Researcher: The target is a DUF5625 family protein from the Pseudomonas syringae group: MINLTIEDDDSYAVQLDYPYVEGDSSGRKKIWVAAGGDVQKASGHWEATGAPFDIETIVLDAQSGVEIHHSSVAHPKLTSWGSGALRAEVSRLRLKEGNYKVLVRRIGSAGDLVGVKVNVSVVKAYHGK

The starting nanobody, numbered sequentially along its chain: QVQLQESGGGLVQAGGSLRLSCAASGRTFRLLVMGWFRQAPGKEREFVAAIHLYVDKTKYVDSVKGRFTISRDNSKNTVYLEMNSLKPEDTAVYYCGAAERATASLDPLKDYIYWGQGTQVTVSS

The two are predicted to dock like this:
Amino acid sequence: MINLTIEDDDSYAVQLDYPYVEGDSSGRKKIWVAAGGDVQKASGHWEATGAPFDIETIVLDAQSGVEIHHSSVAHPKLTSWGSGALRAEVSRLRLKEGNYKVLVRRIGSAGDLVGVKVNVSVVKAYHGK
Amino acid sequence: QVQLQESGGGLVQAGGSLRLSCAASGRTFRLLVMGWFRQAPGKEREFVAAIHLYVDKTKYVDSVKGRFTISRDNSKNTVYLEMNSLKPEDTAVYYCGAAERATASLDPLKDYIYWGQGTQVTVSS
Repeated sequence: MINLTIEDDDSYAVQLDYPYVEGDSSGRKKIWVAAGGDVQKASGHWEATGAPFDIETIVLDAQSGVEIHHSSVAHPKLTSWGSGALRAEVSRLRLKEGNYKVLVRRIGSAGDLVGVKVNVSVVKAYHGK
Repeated sequence: QVQLQESGGGLVQAGGSLRLSCAASGRTFRLLVMGWFRQAPGKEREFVAAIHLYVDKTKYVDSVKGRFTISRDNSKNTVYLEMNSLKPEDTAVYYCGAAERATASLDPLKDYIYWGQGTQVTVSS
């Protein structure tokens, strides 16, 4: 569970972060494969299978406890990477200024991500990234 | 997918105390509220107390305020109802309920979609 303070009304993304050691291309590649990252098919098309689990996300108003948002994503796919982490967006929502609690649950097995550190973060969705 | 198990009911004299427990098991992640309802013979199930599982918020029916306390175990999906200063009119089957929704009031019966089997509380005069 994450306590979240929003200072600007905006669109926000909830994401999983898979940290890696910068410069460790073998470690980064292992996490990429375990999270089902893009693989080029024989057709030349790139395809991602996503993580071996599903993610449920619930966002609550921190004062009232009222549910603001509830979503589920199957096999979340990597959506960005760099600066020492691979990242998978698992939910997107508009939030007003205020305080929230963000609940994120893995459904199913970690698969080859066993032993990989996984963090949850919330970022603005419209920052050109 | 969620199962609720009550315990702690029994017979007690007026002025006495009981502690009810309700343990939730299964896919409990989506639960936001747990609460207690009671039903006397020939009456409808009525709200007693509820607790939000993630924010500091409780609600009590007026007739039990100051006498009953709802609480929750931080490490397990268990809620408790500590009932003090019991009166004969508290006699009922007590049901644990759980909701995947949280409204401002915590007490709408329709929000509670999981139920235990009930535990009898009998208060003799």

Modeller: Every structure and binding outcome here is computed, not measured.

Researcher: Does Arg30Leu, in the binder's CDR1, make it stick better?

Modeller: No, predicted binding stays roughly level. Arg30 lies against target Glu56 and hydrogen-bonds to His70, while leucine only grazes Glu56 and Arg105. New backbone hydrogen bonds, from binder Phe29 to target Arg105 and binder Ala102 to target Glu67, may compensate. The starting design remains the incumbent.

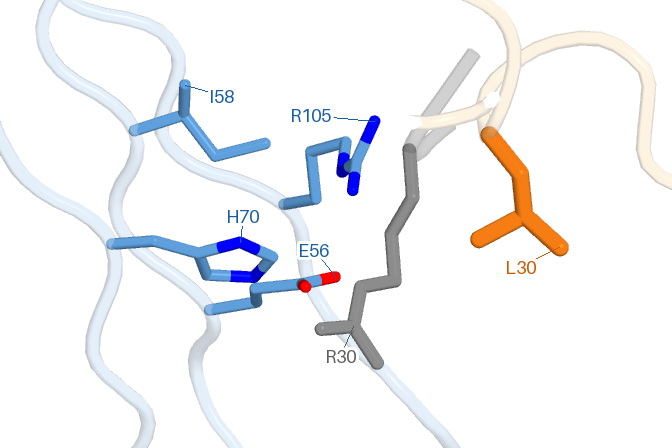
Arg30Leu near target Glu56, Ile58, His70 and Arg105, with the old side chain gray, the new one orange and target residues blue. In every panel, a dashed line is a polar contact in that particular model; the text follows the consensus of the predictions, so the two can differ.

Researcher: Does Leu32Arg, also in CDR1, improve or worsen binding?

Modeller: It worsens it, by prediction. Leu32 rests on target Leu60, and with arginine the model finds no reliable pose. A charge probably suits that greasy surface poorly.

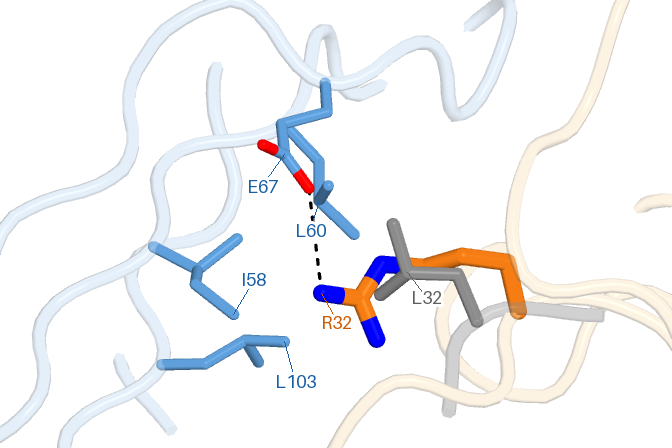
Leu32Arg near target Ile58, Leu60, Glu67 and Leu103.

Researcher: Is Phe29Tyr likely to be harmful?

Modeller: No, likely neutral. In CDR1, Phe29 covers target Glu56, Ile58, Leu103, Val104 and Arg105. Tyrosine shifts toward Ile107 and hydrogen-bonds to Arg105 through its backbone, while binder Arg30 loses its bond to target His70. It looks like an even trade, and the incumbent stays.

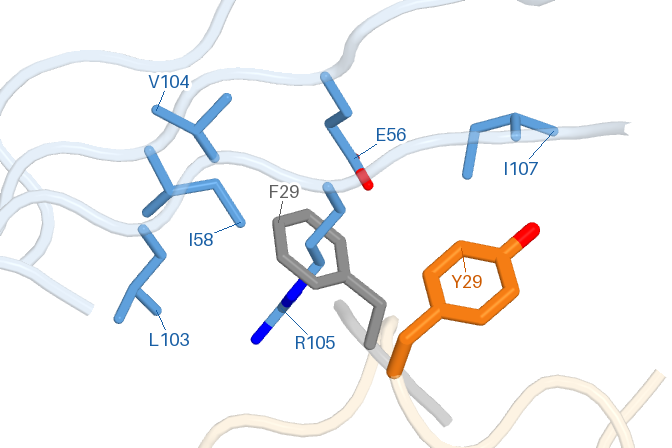
Phe29Tyr near target Glu56, Ile58, Leu103, Val104, Arg105 and Ile107.

Researcher: Does the CDR2 variant Val55Ser bind more tightly than the incumbent?

Modeller: No, it is predicted to bind far less tightly. Val55 nestles against target Ala62, Gly65 and Lys101, and serine leaves no dependable pose. A small polar group presumably cannot replace valine's nonpolar bulk.

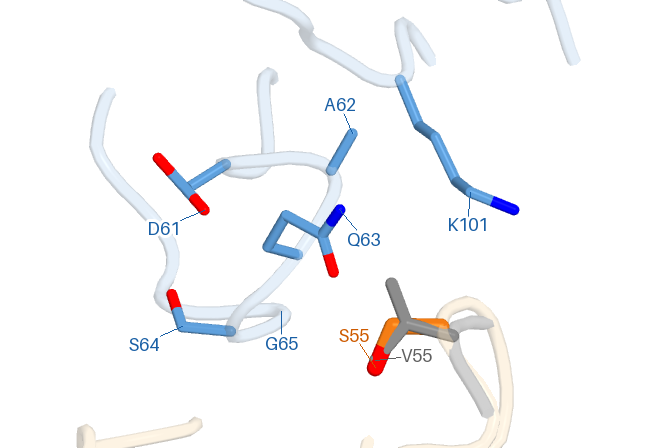
Val55Ser near target Ala62, Gly65 and Lys101.

Researcher: Does Tyr54Arg, next door, help the binder stick?

Modeller: No, predicted binding is far worse. Tyr54 lies on a hydrophobic patch of target Met1, Leu60 and Leu103. With arginine the placement becomes uncertain, plausibly because a flexible, charged chain replaces a broad ring.

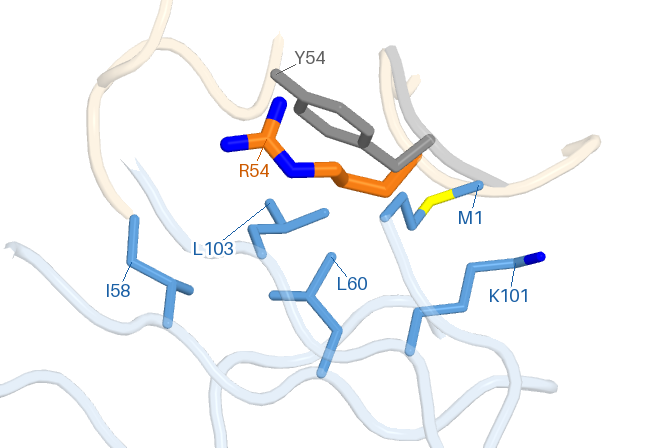
Tyr54Arg laid onto the incumbent's pose, near target Met1, Leu60 and Leu103.

Researcher: Does Arg30Leu/Tyr54Leu/Asp107Glu improve or worsen binding?

Modeller: It worsens it greatly in the prediction, with no trustworthy pose. Arg30Leu alone is neutral, and Asp107 in CDR3 has no steady target contact. That makes losing the Tyr54 ring the main suspect, though this variant doesn't isolate it.

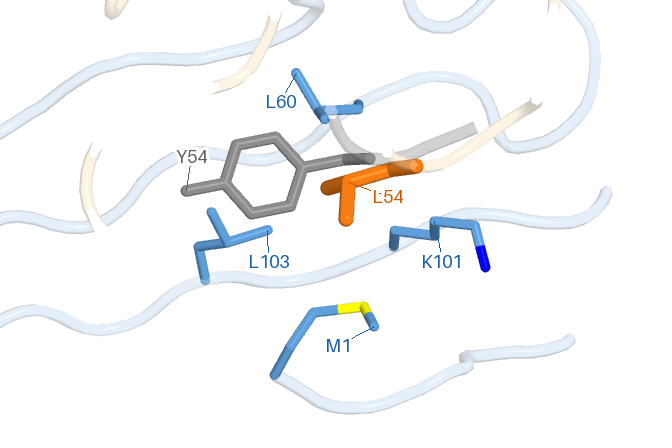
Tyr54Leu near target Met1, Leu60, Lys101 and Leu103.

Researcher: Is Leu32Ile/Val33Ile/Glu100Arg likely to be harmful?

Modeller: Yes, likely harmful. Ile32 gives up leucine's seat on target Leu60 and only brushes Gly65 and Leu103. Position 33 makes no steady contact either way, and CDR3 position 100 merely skims target Glu67 with either charge. Binder Arg30 also loses target Glu56 and His70. No single swap can be blamed.

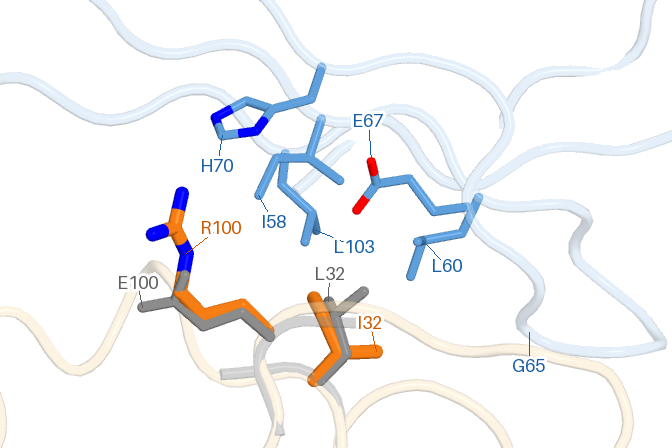
Leu32Ile and Glu100Arg near target Leu60, Gly65, Glu67 and Leu103.

Researcher: Does Ala104Asp, in CDR3, bind more tightly than the incumbent?

Modeller: No, about as tightly, by prediction. Alanine grazes target Val66, and aspartate grazes Ser64 and Val66. This position seems peripheral enough to tolerate a charge. The incumbent is unchanged.

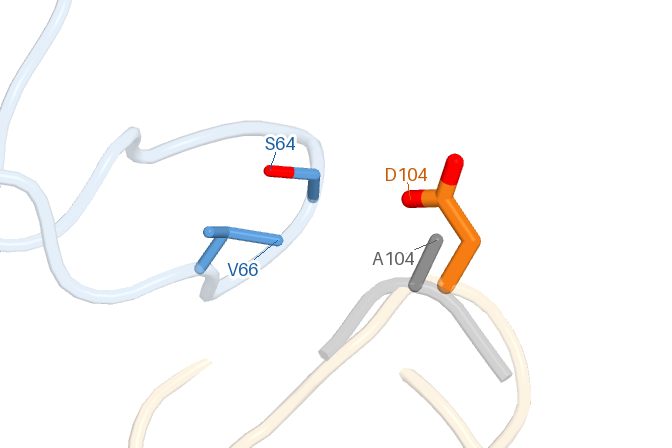
Ala104Asp near target Ser64 and Val66.

Researcher: Does Ala102Met, in the same loop, make it stick better?

Modeller: No, modelled binding hardly moves. Alanine lightly touches target Gly65, Val66 and Glu67. Methionine settles more fully onto Gly65 and Val66, but binder Phe29 loses target Val104. The extra bulk brings no net gain, so it isn't kept.

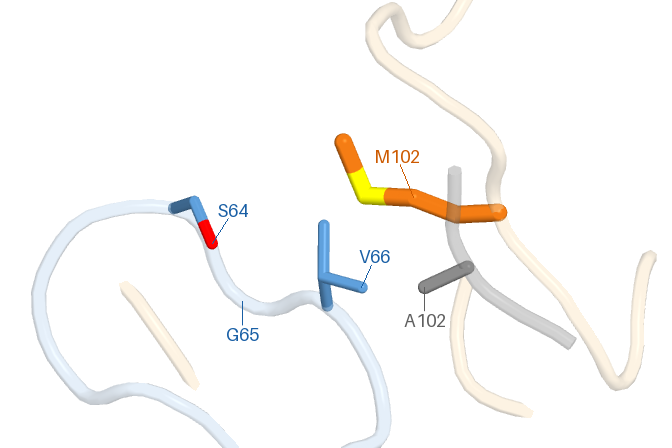
Ala102Met near target Ser64, Gly65 and Val66.

Researcher: Does Phe29Asp/Arg30Leu/Leu32Ile improve or worsen binding?

Modeller: It improves predicted binding and becomes the incumbent. Phe29's broad contact shrinks to a light touch of Asp29 on target Arg105. Leu30 leaves target Glu56 and His70 to lie against Arg105, hydrogen-bonding to it through the backbone. Ile32 skims target Leu60, Leu103 and Arg105, and binder Arg27 no longer crowds Arg105 with a like charge. A less positive CDR1 may suit that arginine, but the credit belongs to the combination.

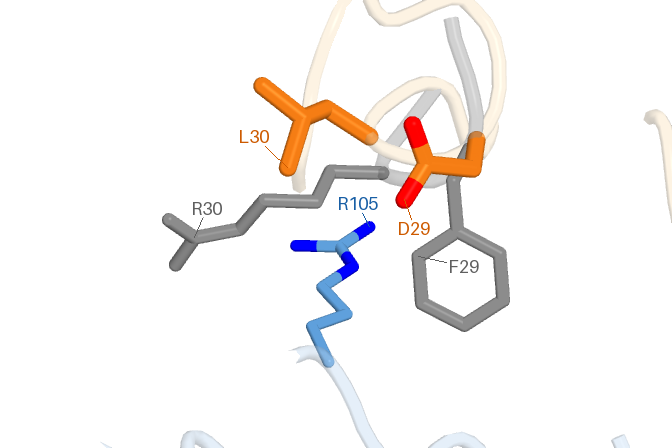
Phe29Asp and Arg30Leu near target Arg105, with the earlier binder laid onto the variant's pose.

Researcher: Is Tyr54Lys likely to be harmful?

Modeller: Yes, likely very harmful. Without the ring on target Met1, Leu60 and Leu103, no convincing pose emerges. Arginine, lysine and, in combination, leucine all fare badly here, which suggests the patch needs aromatic shape as well as hydrophobicity.

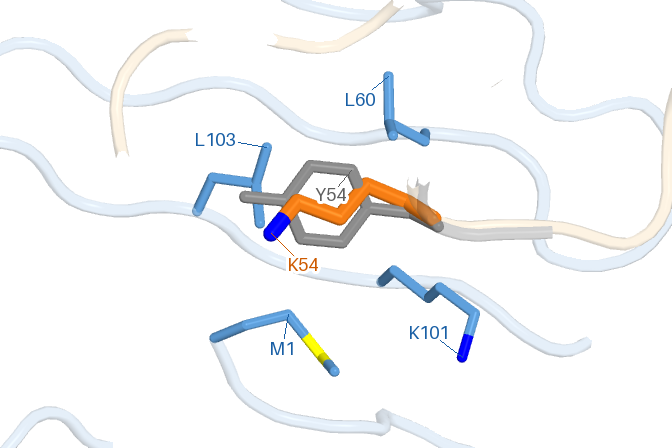
Tyr54Lys laid onto the incumbent's pose, near target Met1, Leu60, Lys101 and Leu103.

Researcher: Does Glu100Arg alone bind more tightly than the incumbent?

Modeller: Yes, it is predicted to, and it takes over as incumbent. Glu100 only brushes target Arg105. Arginine forms a salt bridge with target Glu56, apparently outweighing its nearness to the positive Arg105. The earlier variant carrying this swap lacks that bridge, so the benefit probably depends on the reworked CDR1, where Arg30 no longer occupies Glu56.

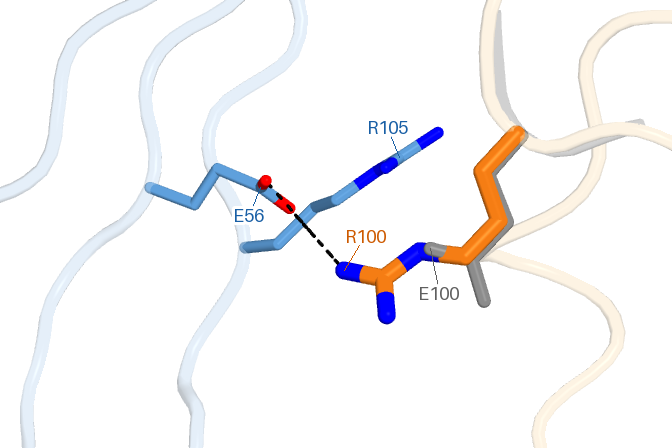
Glu100Arg near target Glu56 and Arg105.

Researcher: Does Asp29Ala make it stick better?

Modeller: No, predicted binding gets worse, so Asp29 stays. In the incumbent its backbone hydrogen-bonds to target Arg105, whereas alanine makes only glancing contact. Alanine has the same backbone, so aspartate may help by shaping the loop or offsetting nearby positive charge.

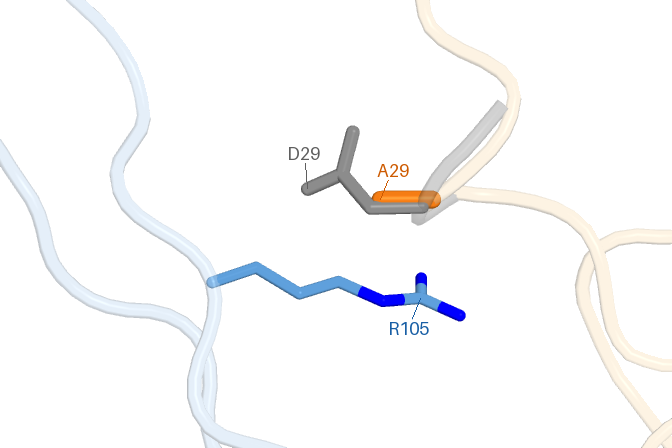
Asp29Ala near target Arg105.

Researcher: Does Leu109Arg, in CDR3, improve or worsen binding?

Modeller: Neither; it looks neutral in the prediction. Neither side chain makes steady contact with the target, so the new charge has no evident partner. The incumbent keeps leucine.

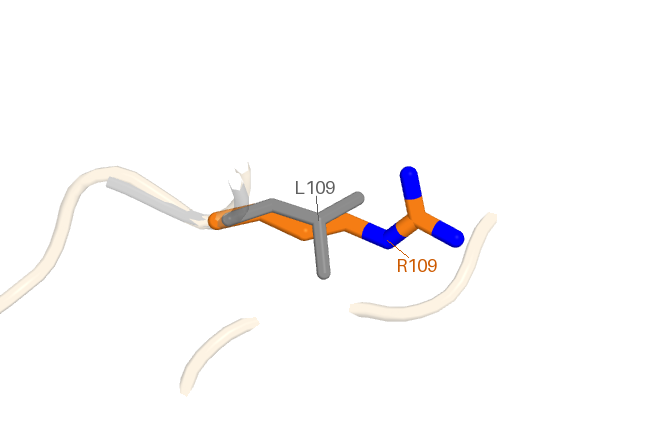
Leu109Arg, with no target residue close enough to draw.

Researcher: Is Ala104Pro likely to be harmful?

Modeller: No, likely neutral. Proline sits more snugly on target Val66 than alanine does, and binder Ile32 settles onto target Leu103. However, the backbone hydrogen bond between binder Ala102 and target Glu67 disappears. These changes may cancel, and the incumbent stands.

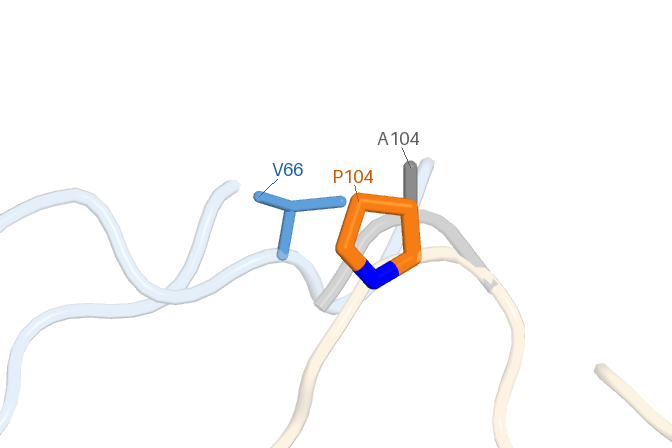
Ala104Pro near target Val66.

Researcher: Does Val33Ile alone bind more tightly than the incumbent?

Modeller: Yes, more tightly by prediction, and it is kept. Neither residue at this CDR1 position has steady target contact. Yet binder Ile32 now rests on target Leu103, and binder Arg100 adds a backbone hydrogen bond to target Arg105. The larger side chain may position the loops from behind, though only in a suitable setting, since the earlier combination containing it fares worse.

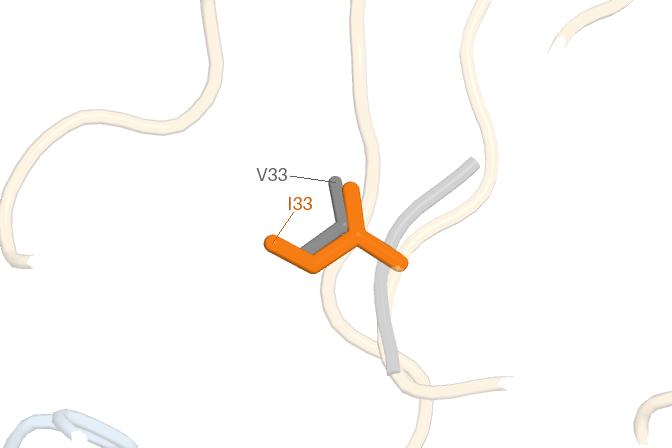
Val33Ile, with no target residue close enough to draw.

Researcher: Which design is best overall?

Modeller: That last variant, carrying Phe29Asp/Arg30Leu/Leu32Ile/Val33Ile/Glu100Arg. It has a confidently modelled interface and is predicted to bind far better than the start.

Its sequence is: QVQLQESGGGLVQAGGSLRLSCAASGRTDLLIIMGWFRQAPGKEREFVAAIHLYVDKTKYVDSVKGRFTISRDNSKNTVYLEMNSLKPEDTAVYYCGAARRATASLDPLKDYIYWGQGTQVTVSS

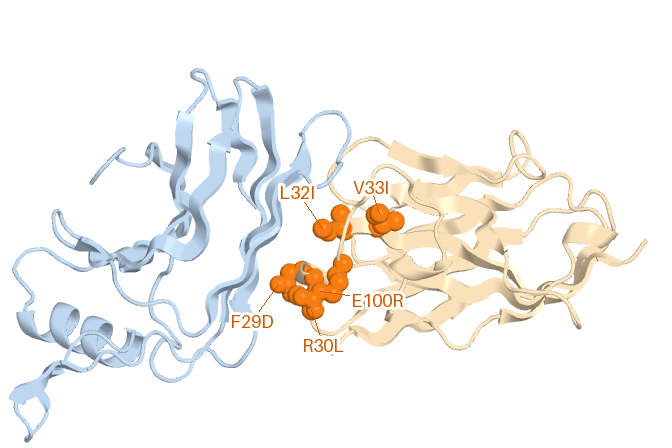
The final complex, with the target pale blue, the binder pale orange and side chains that differ from the start as orange spheres.

Researcher: What does this target want from a binder?

Modeller: The predictions favor an intact CDR2 anchor: aromatic Tyr54 on target Met1, Leu60 and Leu103, and nonpolar Val55 against Ala62, Gly65 and Lys101. Beside them, binder His52 and Lys57 hydrogen-bond to the target backbone at Gly65 and Ser64.

In CDR1 they favor Asp29 and Leu30 around target Arg105, hydrophobic Ile32 on target Ile58 and Leu103, and Ile33 in support. Binder Arg27 hydrogen-bonds to the backbone of target Arg106.

In CDR3 they favor positive charges facing the target's acids. Arg100 pairs with target Glu56, while Arg101 pairs with Glu67 and hydrogen-bonds to His70. Binder Ala102 adds a backbone bond to Glu67.

They argue against positive charge at binder positions 32 and 54, losing the ring at 54, serine at 55 and alanine at 29. The swaps tried at 102, 104 and 109 offer little, and a swap that disappoints in one combination may still help in another.